Sequence changes in a minibinder against arsenate reductase

The target, arsenate reductase: MSDVTIYHNPRCSKSRETLELLRSRGVEPTVVEYLKTPPGAAELSAILAKLGKAPRDITRAKEAAEAGIAKDLDGVALITALSAHPAAIERPIVVKGDRARVGRPPESVLDLL

The starting binder: SFSNLSPRERRERLRRVQRRLALIKENRRDADVAFKEQMREAKSSAKKAELREGMANLEEIFERMIRRAEEEIRELSR

A model of the two together, with the target as the first chain:
Amino acid sequence: MSDVTIYHNPRCSKSRETLELLRSRGVEPTVVEYLKTPPGAAELSAILAKLGKAPRDITRAKEAAEAGIAKDLDGVALITALSAHPAAIERPIVVKGDRARVGRPPESVLDLL
Amino acid sequence: SFSNLSPRERRERLRRVQRRLALIKENRRDADVAFKEQMREAKSSAKKAELREGMANLEEIFERMIRRAEEEIRELSR
């Protein structure tokens, strides 16, 4: 049993490819469907730290605009908005311990293994 | 090891690690703000206890990441 989590959207091809890639390497991650169970703002802040990224770096611009998230929103206000509007969060995100990767391209997550 | 980097490569790596450390600290501050807001909104002692345990776990992760980045900065600055 690995200590790997994937924030997954089954309707997203990159998310599916990333999950399949992990499984092909013998990893069975904990699957979190973040659209159903959105990470809270504090958890998302920790994920961002593990990614080494700012919240705007994981914001899907079109979906954020559709949700009414201002283009200049930043910091905890943006993190809170992403938690409330999880469709605007880039996916998939794979987390192992203190590290994380966005699976774009999917093979980027292999650096975690 | 960092000793095999050219002076230019060491400066570039140092800038990258310093930026990463700044982002970790910013994300830690944002997590703390978000946690305090969640505590103010929580309606039960059970929910509050859950939030406190979660934040304690996150703080340990932040502290470890900060320590690692600070160590790398010290090595690159020799």

None of these binders was made or tested, so all structures and binding effects are computed predictions.

Trial 1 made two changes in the binder's first helix, R20G and N27I. R20 had only grazed target A49, K50 and G52, while N27 lay against target L48 and A49 and hydrogen-bonded to the K53 backbone. Predicted affinity decreased from that of the starting design, which remained the running best. The variant could not be placed reliably on the target. An isoleucine side chain cannot hydrogen-bond and glycine tends to destabilize helices, so either change could have been responsible.

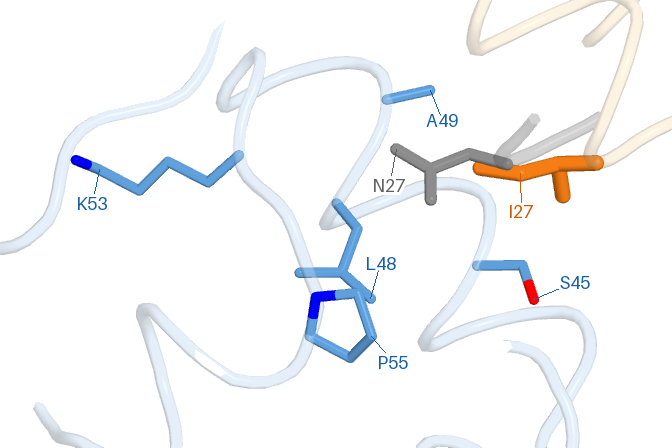
N27I near target L48, A49 and K53, with the old side chain in gray, the new one in orange and target residues in blue. In every panel, a dashed line is a polar contact in that particular model; the text goes by what most predictions agree on, which may be fewer bonds.

Trial 2 was A31E, at a first-helix alanine that rested on target A42. The variant came out behind in the prediction and had no dependable binding orientation. A close contact between alanines probably left little room for a long, charged side chain.

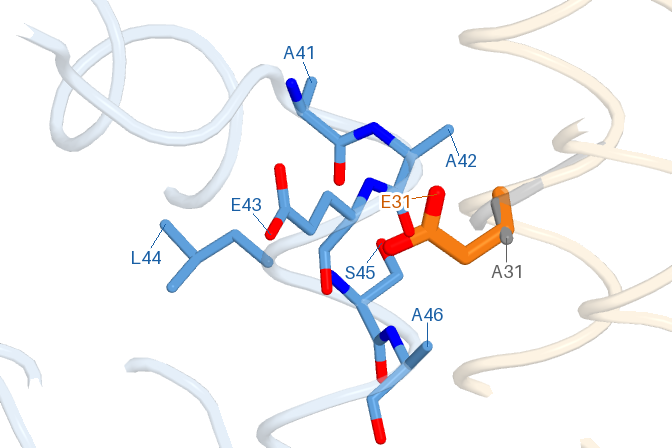
A31E, overlaid on the earlier design's pose, with target residues A41 through A46.

In trial 3, A34L replaced the alanine one turn along, which touched target A41 and A42. This was a poorer predicted binder, with no convincing model of the complex. Leucine is also nonpolar, so size was the likelier problem.

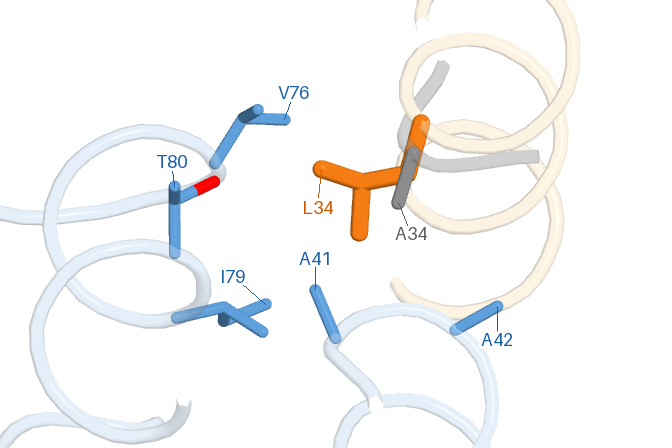
A34L with target A41, A42, V76 and I79.

Trial 4 tried N27E alone, replacing the asparagine that met target L48, A49 and the K53 backbone. Predicted affinity decreased, and the binder's placement became uncertain. Unlike asparagine, a charged glutamate cannot donate a hydrogen bond to a backbone carbonyl, and its charge may have been costly beside nonpolar residues.

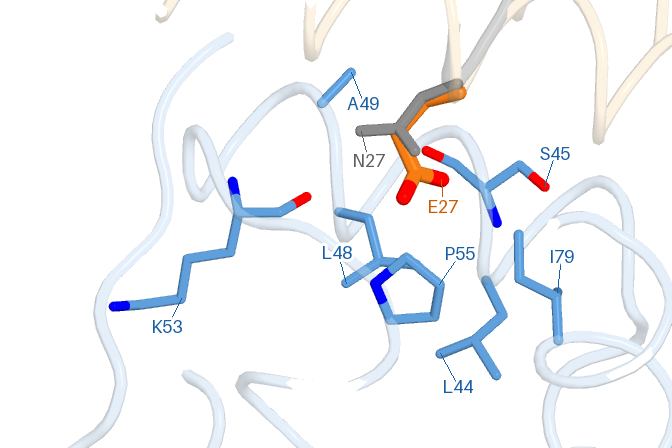
N27E, overlaid on the earlier design's pose, near target L48, A49 and K53.

Trial 5 introduced Q38E in the first helix, where the glutamine had just brushed target A42. It came out ahead in the prediction and became the running best. E38 hydrogen-bonded to the backbone of target A41. That residue lies at the start of a helix, where free backbone NH groups and a partial positive charge probably suited the carboxylate.

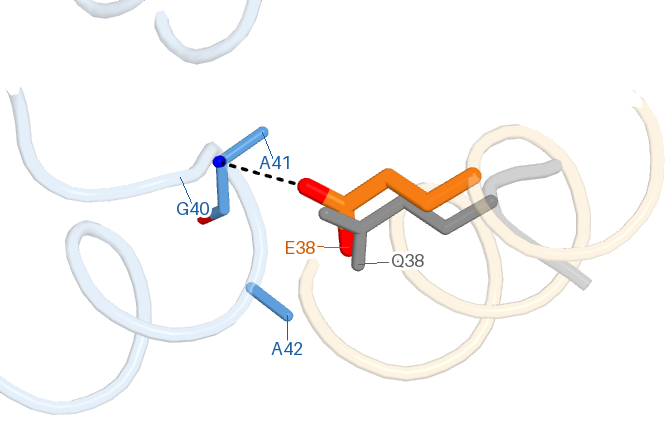
Q38E beside target G40, A41 and A42.

Trial 6 paired D30A in the first helix with L58I in the second. D30 had lain against target V76 and I79, and L58 against target A42 and A46. Predicted affinity increased greatly, and both changes were carried forward. A30 touched only V76, while I58 kept the leucine's partners. Taking a charge off a hydrophobic patch was a plausible explanation, although neither change was tried alone.

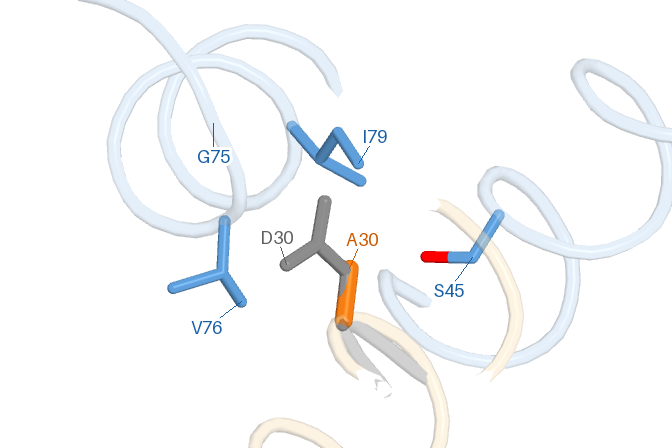
D30A with target G75, V76 and I79.

Trial 7 was I61M, at a second-helix position touching target K50. The result was a better predicted binder and the new running best. M61 reached target A46 as well as K50, though binder F62 lost contact with A46 and binder M65 with K50. The flexible, unbranched methionine may have fitted this surface more easily than isoleucine.

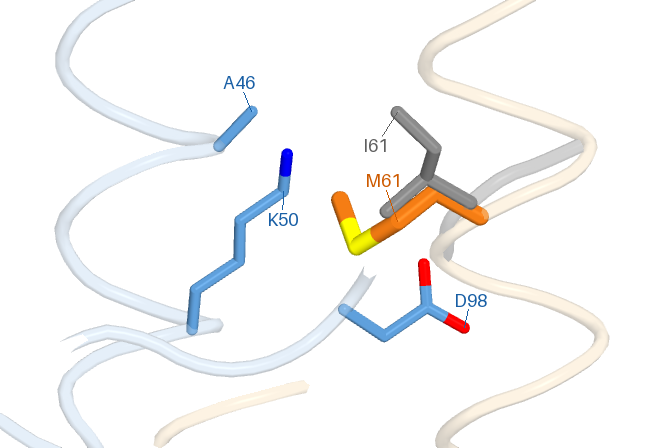
I61M near target A46, K50 and D98.

In trial 8, I58M replaced the isoleucine lying on target A42 and A46. Predicted affinity was essentially unchanged, so I58 stayed. Methionine kept those contacts and added target E43, which suggested that touching more of the target was not in itself a gain.

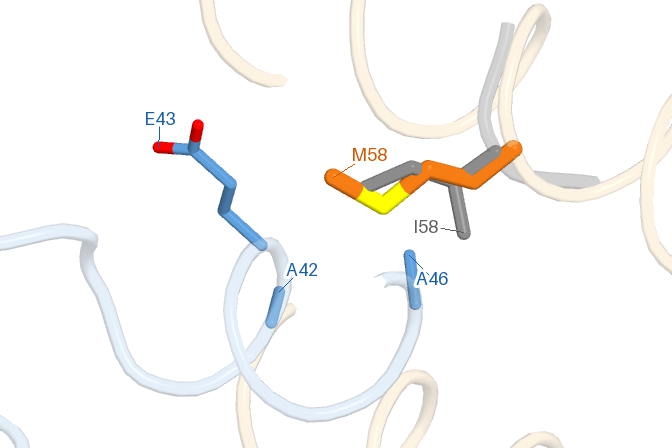
I58M with target A42, E43 and A46.

Trial 9 made the change E37S, at a first-helix residue with no consistent target contact. The variant finished about level in the prediction and was not kept. Serine did not engage the target either, so this position probably contributed little to the interface.

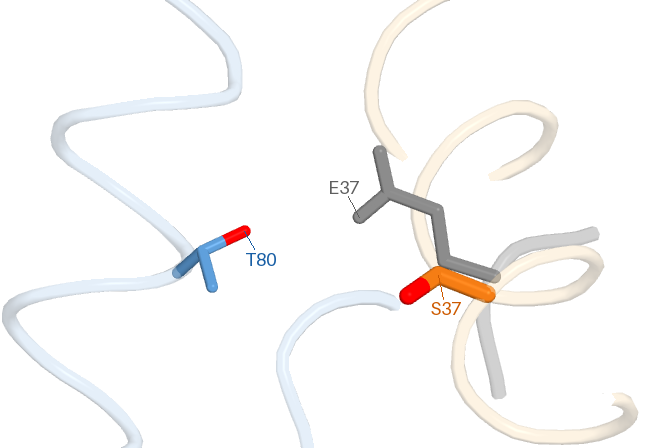
E37S shown with target T80.

Trial 10 was L23W, where the first-helix leucine had leaned on target loop residues K53 and A54. It came out far behind in the prediction. Tryptophan retained those neighbors and added target G52, so the contacts did not explain the loss. The bulky ring may have been awkward to fit against the loop.

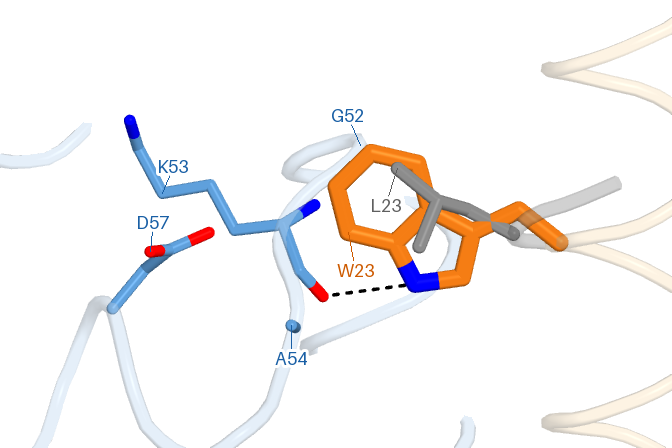
L23W beside target G52, K53 and A54.

Trial 11 combined N27T, F35Y and E38K. N27 had met target L48, A49 and the K53 backbone, F35 had skimmed target A42, and E38 by now hydrogen-bonded to the backbone of both target A41 and A42. Predicted affinity decreased sharply. T27 touched target S45 and A49 without the hydrogen bond, and neither Y35 nor K38 held a lasting contact. The missing backbone bonds were a likely cause, but the changes could not be judged separately.

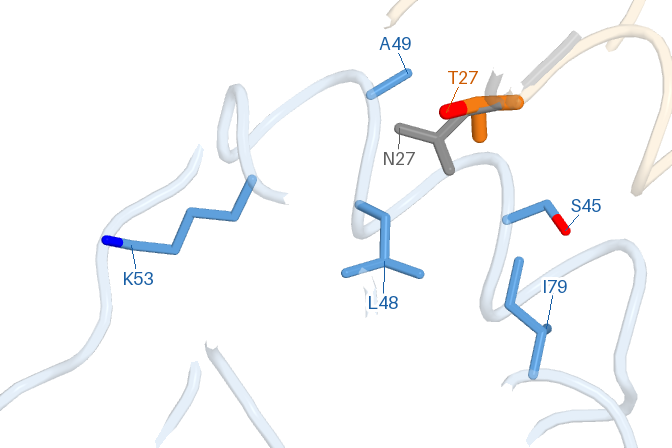
N27T with target S45, L48, A49 and K53.

Trial 12 brought together E38V, M61K and M65Y. E38 had bonded to the target backbone at A41 and A42, M61 had touched target A46 and K50, and M65, also in the second helix, had rested on target A49. This was a much poorer predicted binder, for which no reliable bound structure emerged. Losing the carboxylate, putting a lysine near target K50 and crowding A49 with a ring could each have contributed.

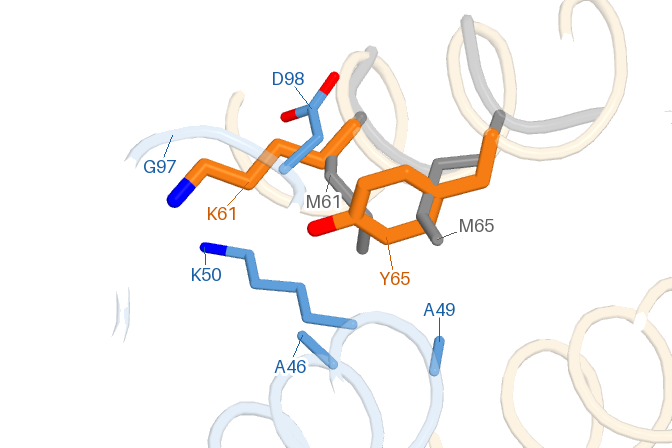
M65Y and M61K, overlaid on the earlier design's pose, near target A46, A49, K50 and D98.

Trial 13 tried A34Y at the alanine facing target A41 and A42. The prediction put it far behind the running best. Tyrosine still touched both, and binder F35 gained contact with A42, but binder E38 lost its hydrogen bond to A41. Together with A34L, this suggested that large side chains here interfered with the close approach of the helices.

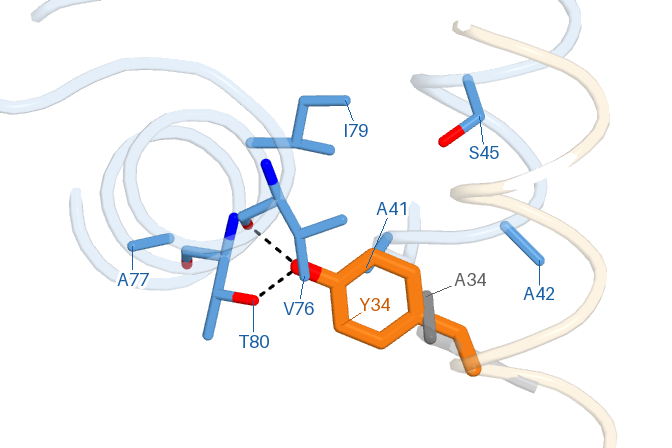
A34Y with target A41, A42, V76 and I79.

Trial 14 paired A30D with E38L. A30 had touched target V76, and E38 had held the backbone of target A41 and A42. There was a large decrease in predicted affinity. The restored aspartate lay against target G75, V76 and I79, while L38 found no stable partner. The variant probably paid for returning a charge to a nonpolar patch, for losing the backbone bonds, or for both.

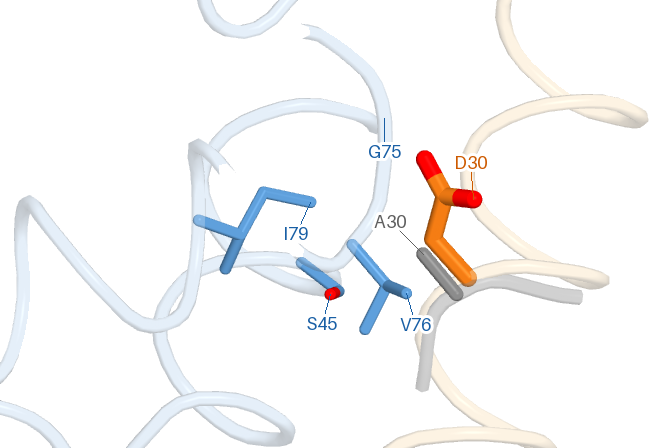
A30D near target G75, V76 and I79.

Trial 15 combined E26S, N27Y and M61S. E26 had no regular partner, N27 had met target L48, A49 and the K53 backbone, and M61 had lain on target A46 and K50. The variant came out ahead in the prediction, and all three changes entered the running best.

S26 made no lasting contact, Y27 kept the asparagine's interactions while reaching target S45 and I79, and S61 hydrogen-bonded to target D98. Binder I58, F62 and R64 gained packing against target E43, A46 and D98, respectively, whereas binder L23 left target K53 and A54 and binder A30 left target V76. The wider reach of Y27 or the new bond to D98 may have helped, but this trial could not separate them.

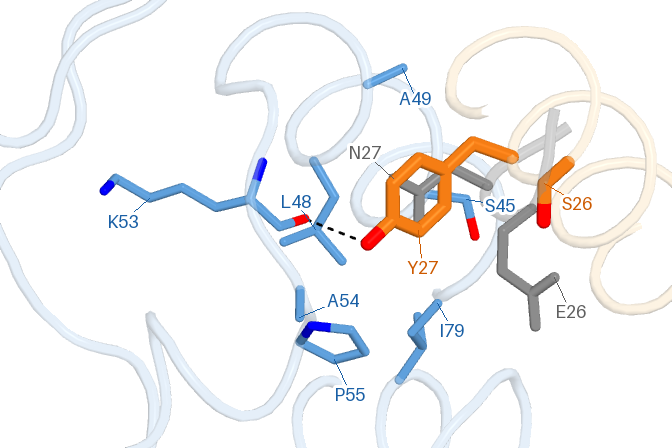
N27Y and E26S with target S45, L48, A49, K53 and I79.

Trial 16 was Y27Q, replacing the tyrosine that spanned target S45, L48, A49 and I79 and bonded to the K53 backbone. Predicted affinity hardly moved, and Y27 stayed. Glutamine kept L48, A49 and the hydrogen bond, while binder L23 regained target K53 and binder A30 and V33 met target V76. The ring thus seemed dispensable when the backbone bond survived.

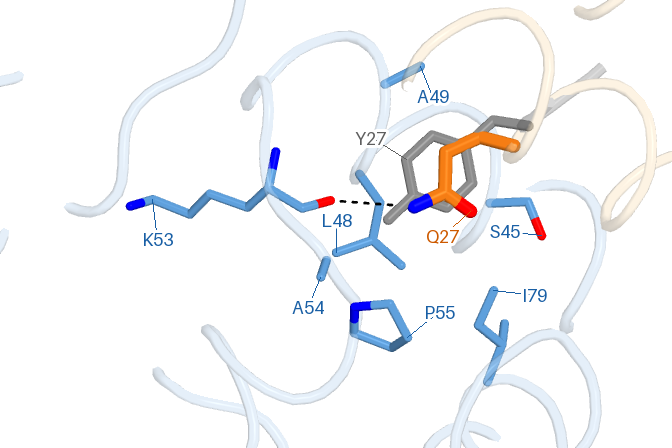
Y27Q near target L48, A49, K53 and I79.

Trial 17 made Y27Q together with M65N. Y27 had the contacts just described, and M65 had lain across target A49, K50 and D98. The pair came out far behind in the prediction. Q27 touched target L48 and A49 and bonded to the backbone of A49 and K53, and N65 bonded to the D98 backbone. Binder L23 shifted from target G52 to K53, and binder I24 and A30 picked up target A49 and V76, respectively. Since Y27Q alone had been neutral, the loss pointed to M65N, at least in this combination. New hydrogen bonds apparently could not replace the methionine's packing.

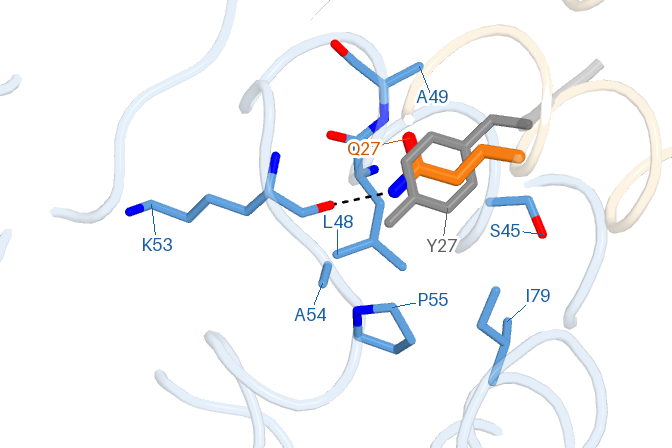
Y27Q with target S45, L48, A49 and K53.

Trial 18 combined L23M, Y27Q and I58V. L23 had touched target G52, Y27 had covered its patch around target L48 and bonded to K53, and I58 had rested on target A42, E43 and A46. This was a poorer predicted binder. M23 touched target A49 and G52, Q27 met L48 and A49 without a backbone bond, and V58 reached only A46. Binder V33 gained target V76, but binder A34 lost target A42, and the bonds from binder E38 to target A41 and binder S61 to target D98 disappeared. The shorter valine may have loosened the interface, though L23M could also have been responsible.

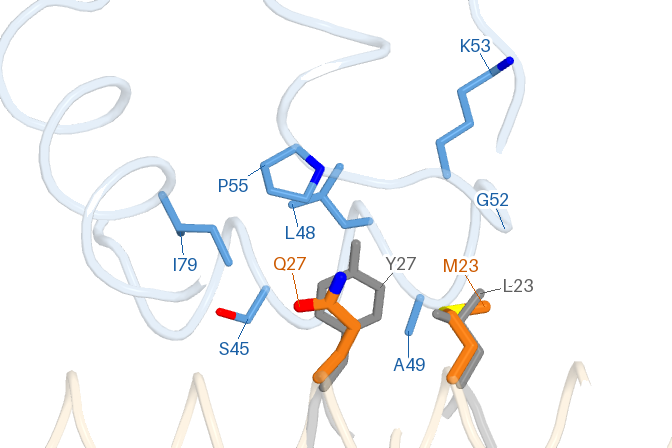
Y27Q and L23M beside target L48, A49, G52 and K53.

Trial 19 made M65N alone, removing the methionine that lay on target A49, K50 and D98. Predicted affinity decreased. Asparagine made only glancing contact with A49 and D98, and a new salt bridge from binder R68 to target D98 did not make up the difference. This supported the inference that the position benefited from a long, nonpolar side chain.

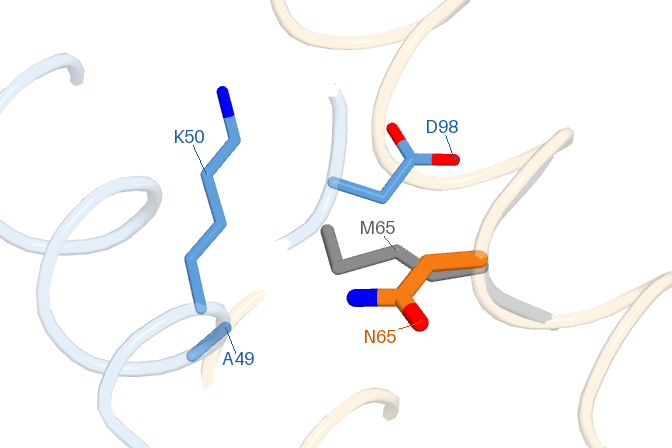
M65N with target A49, K50 and D98.

The best design overall came from trial 15. It carried E26S, N27Y, D30A, Q38E, L58I and I61S, had a confidently modelled interface, and was a far better predicted binder than the starting design.

Its sequence: SFSNLSPRERRERLRRVQRRLALIKSYRRAADVAFKEEMREAKSSAKKAELREGMANIEESFERMIRRAEEEIRELSR

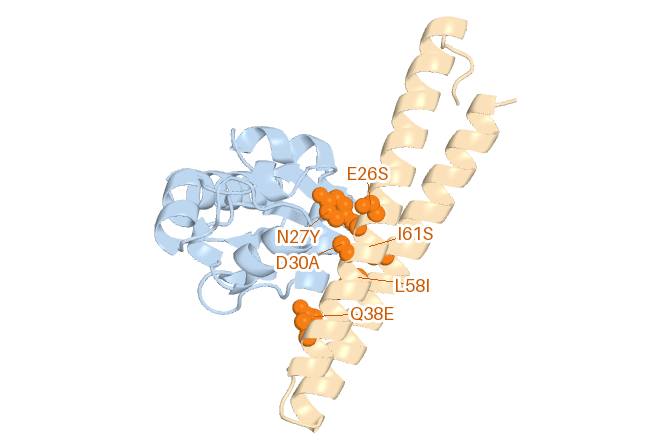
The whole final complex, with the target in pale blue, the binder in pale orange and side chains that differ from the start as orange spheres.

The predictions favored a binder that fitted closely against the target's alanine-rich helix from A41 to K50, with a backbone hydrogen bond anchoring each end. At one end, binder position 38 did best as glutamate, bonding to target A41 and A42. At the other, binder position 27 favored a side chain that could both lie on target L48 and A49 and bond to the K53 backbone, as tyrosine, glutamine and asparagine could. Between them, the preferred designs had alanine at binder positions 31 and 34, and also at 30, near target V76.

On the binder's second helix, the predictions favored nonpolar cover for target A42, A46 and A49: isoleucine or methionine at 58 and methionine at 65, alongside F62, which was never varied. Binder S61 and R64 supplied a hydrogen bond and a salt bridge to target D98, although serine arrived only in combination and methionine had also served at 61.

The changes to avoid, by these predictions, were bulk at binder position 34, tryptophan at 23, glutamate at 27 or 31, and asparagine at 65. Every combination that replaced binder E38 also came out far behind. Extra contacts alone were a poor guide to predicted affinity, which seemed to depend more on preserving the close fit and the backbone hydrogen bonds.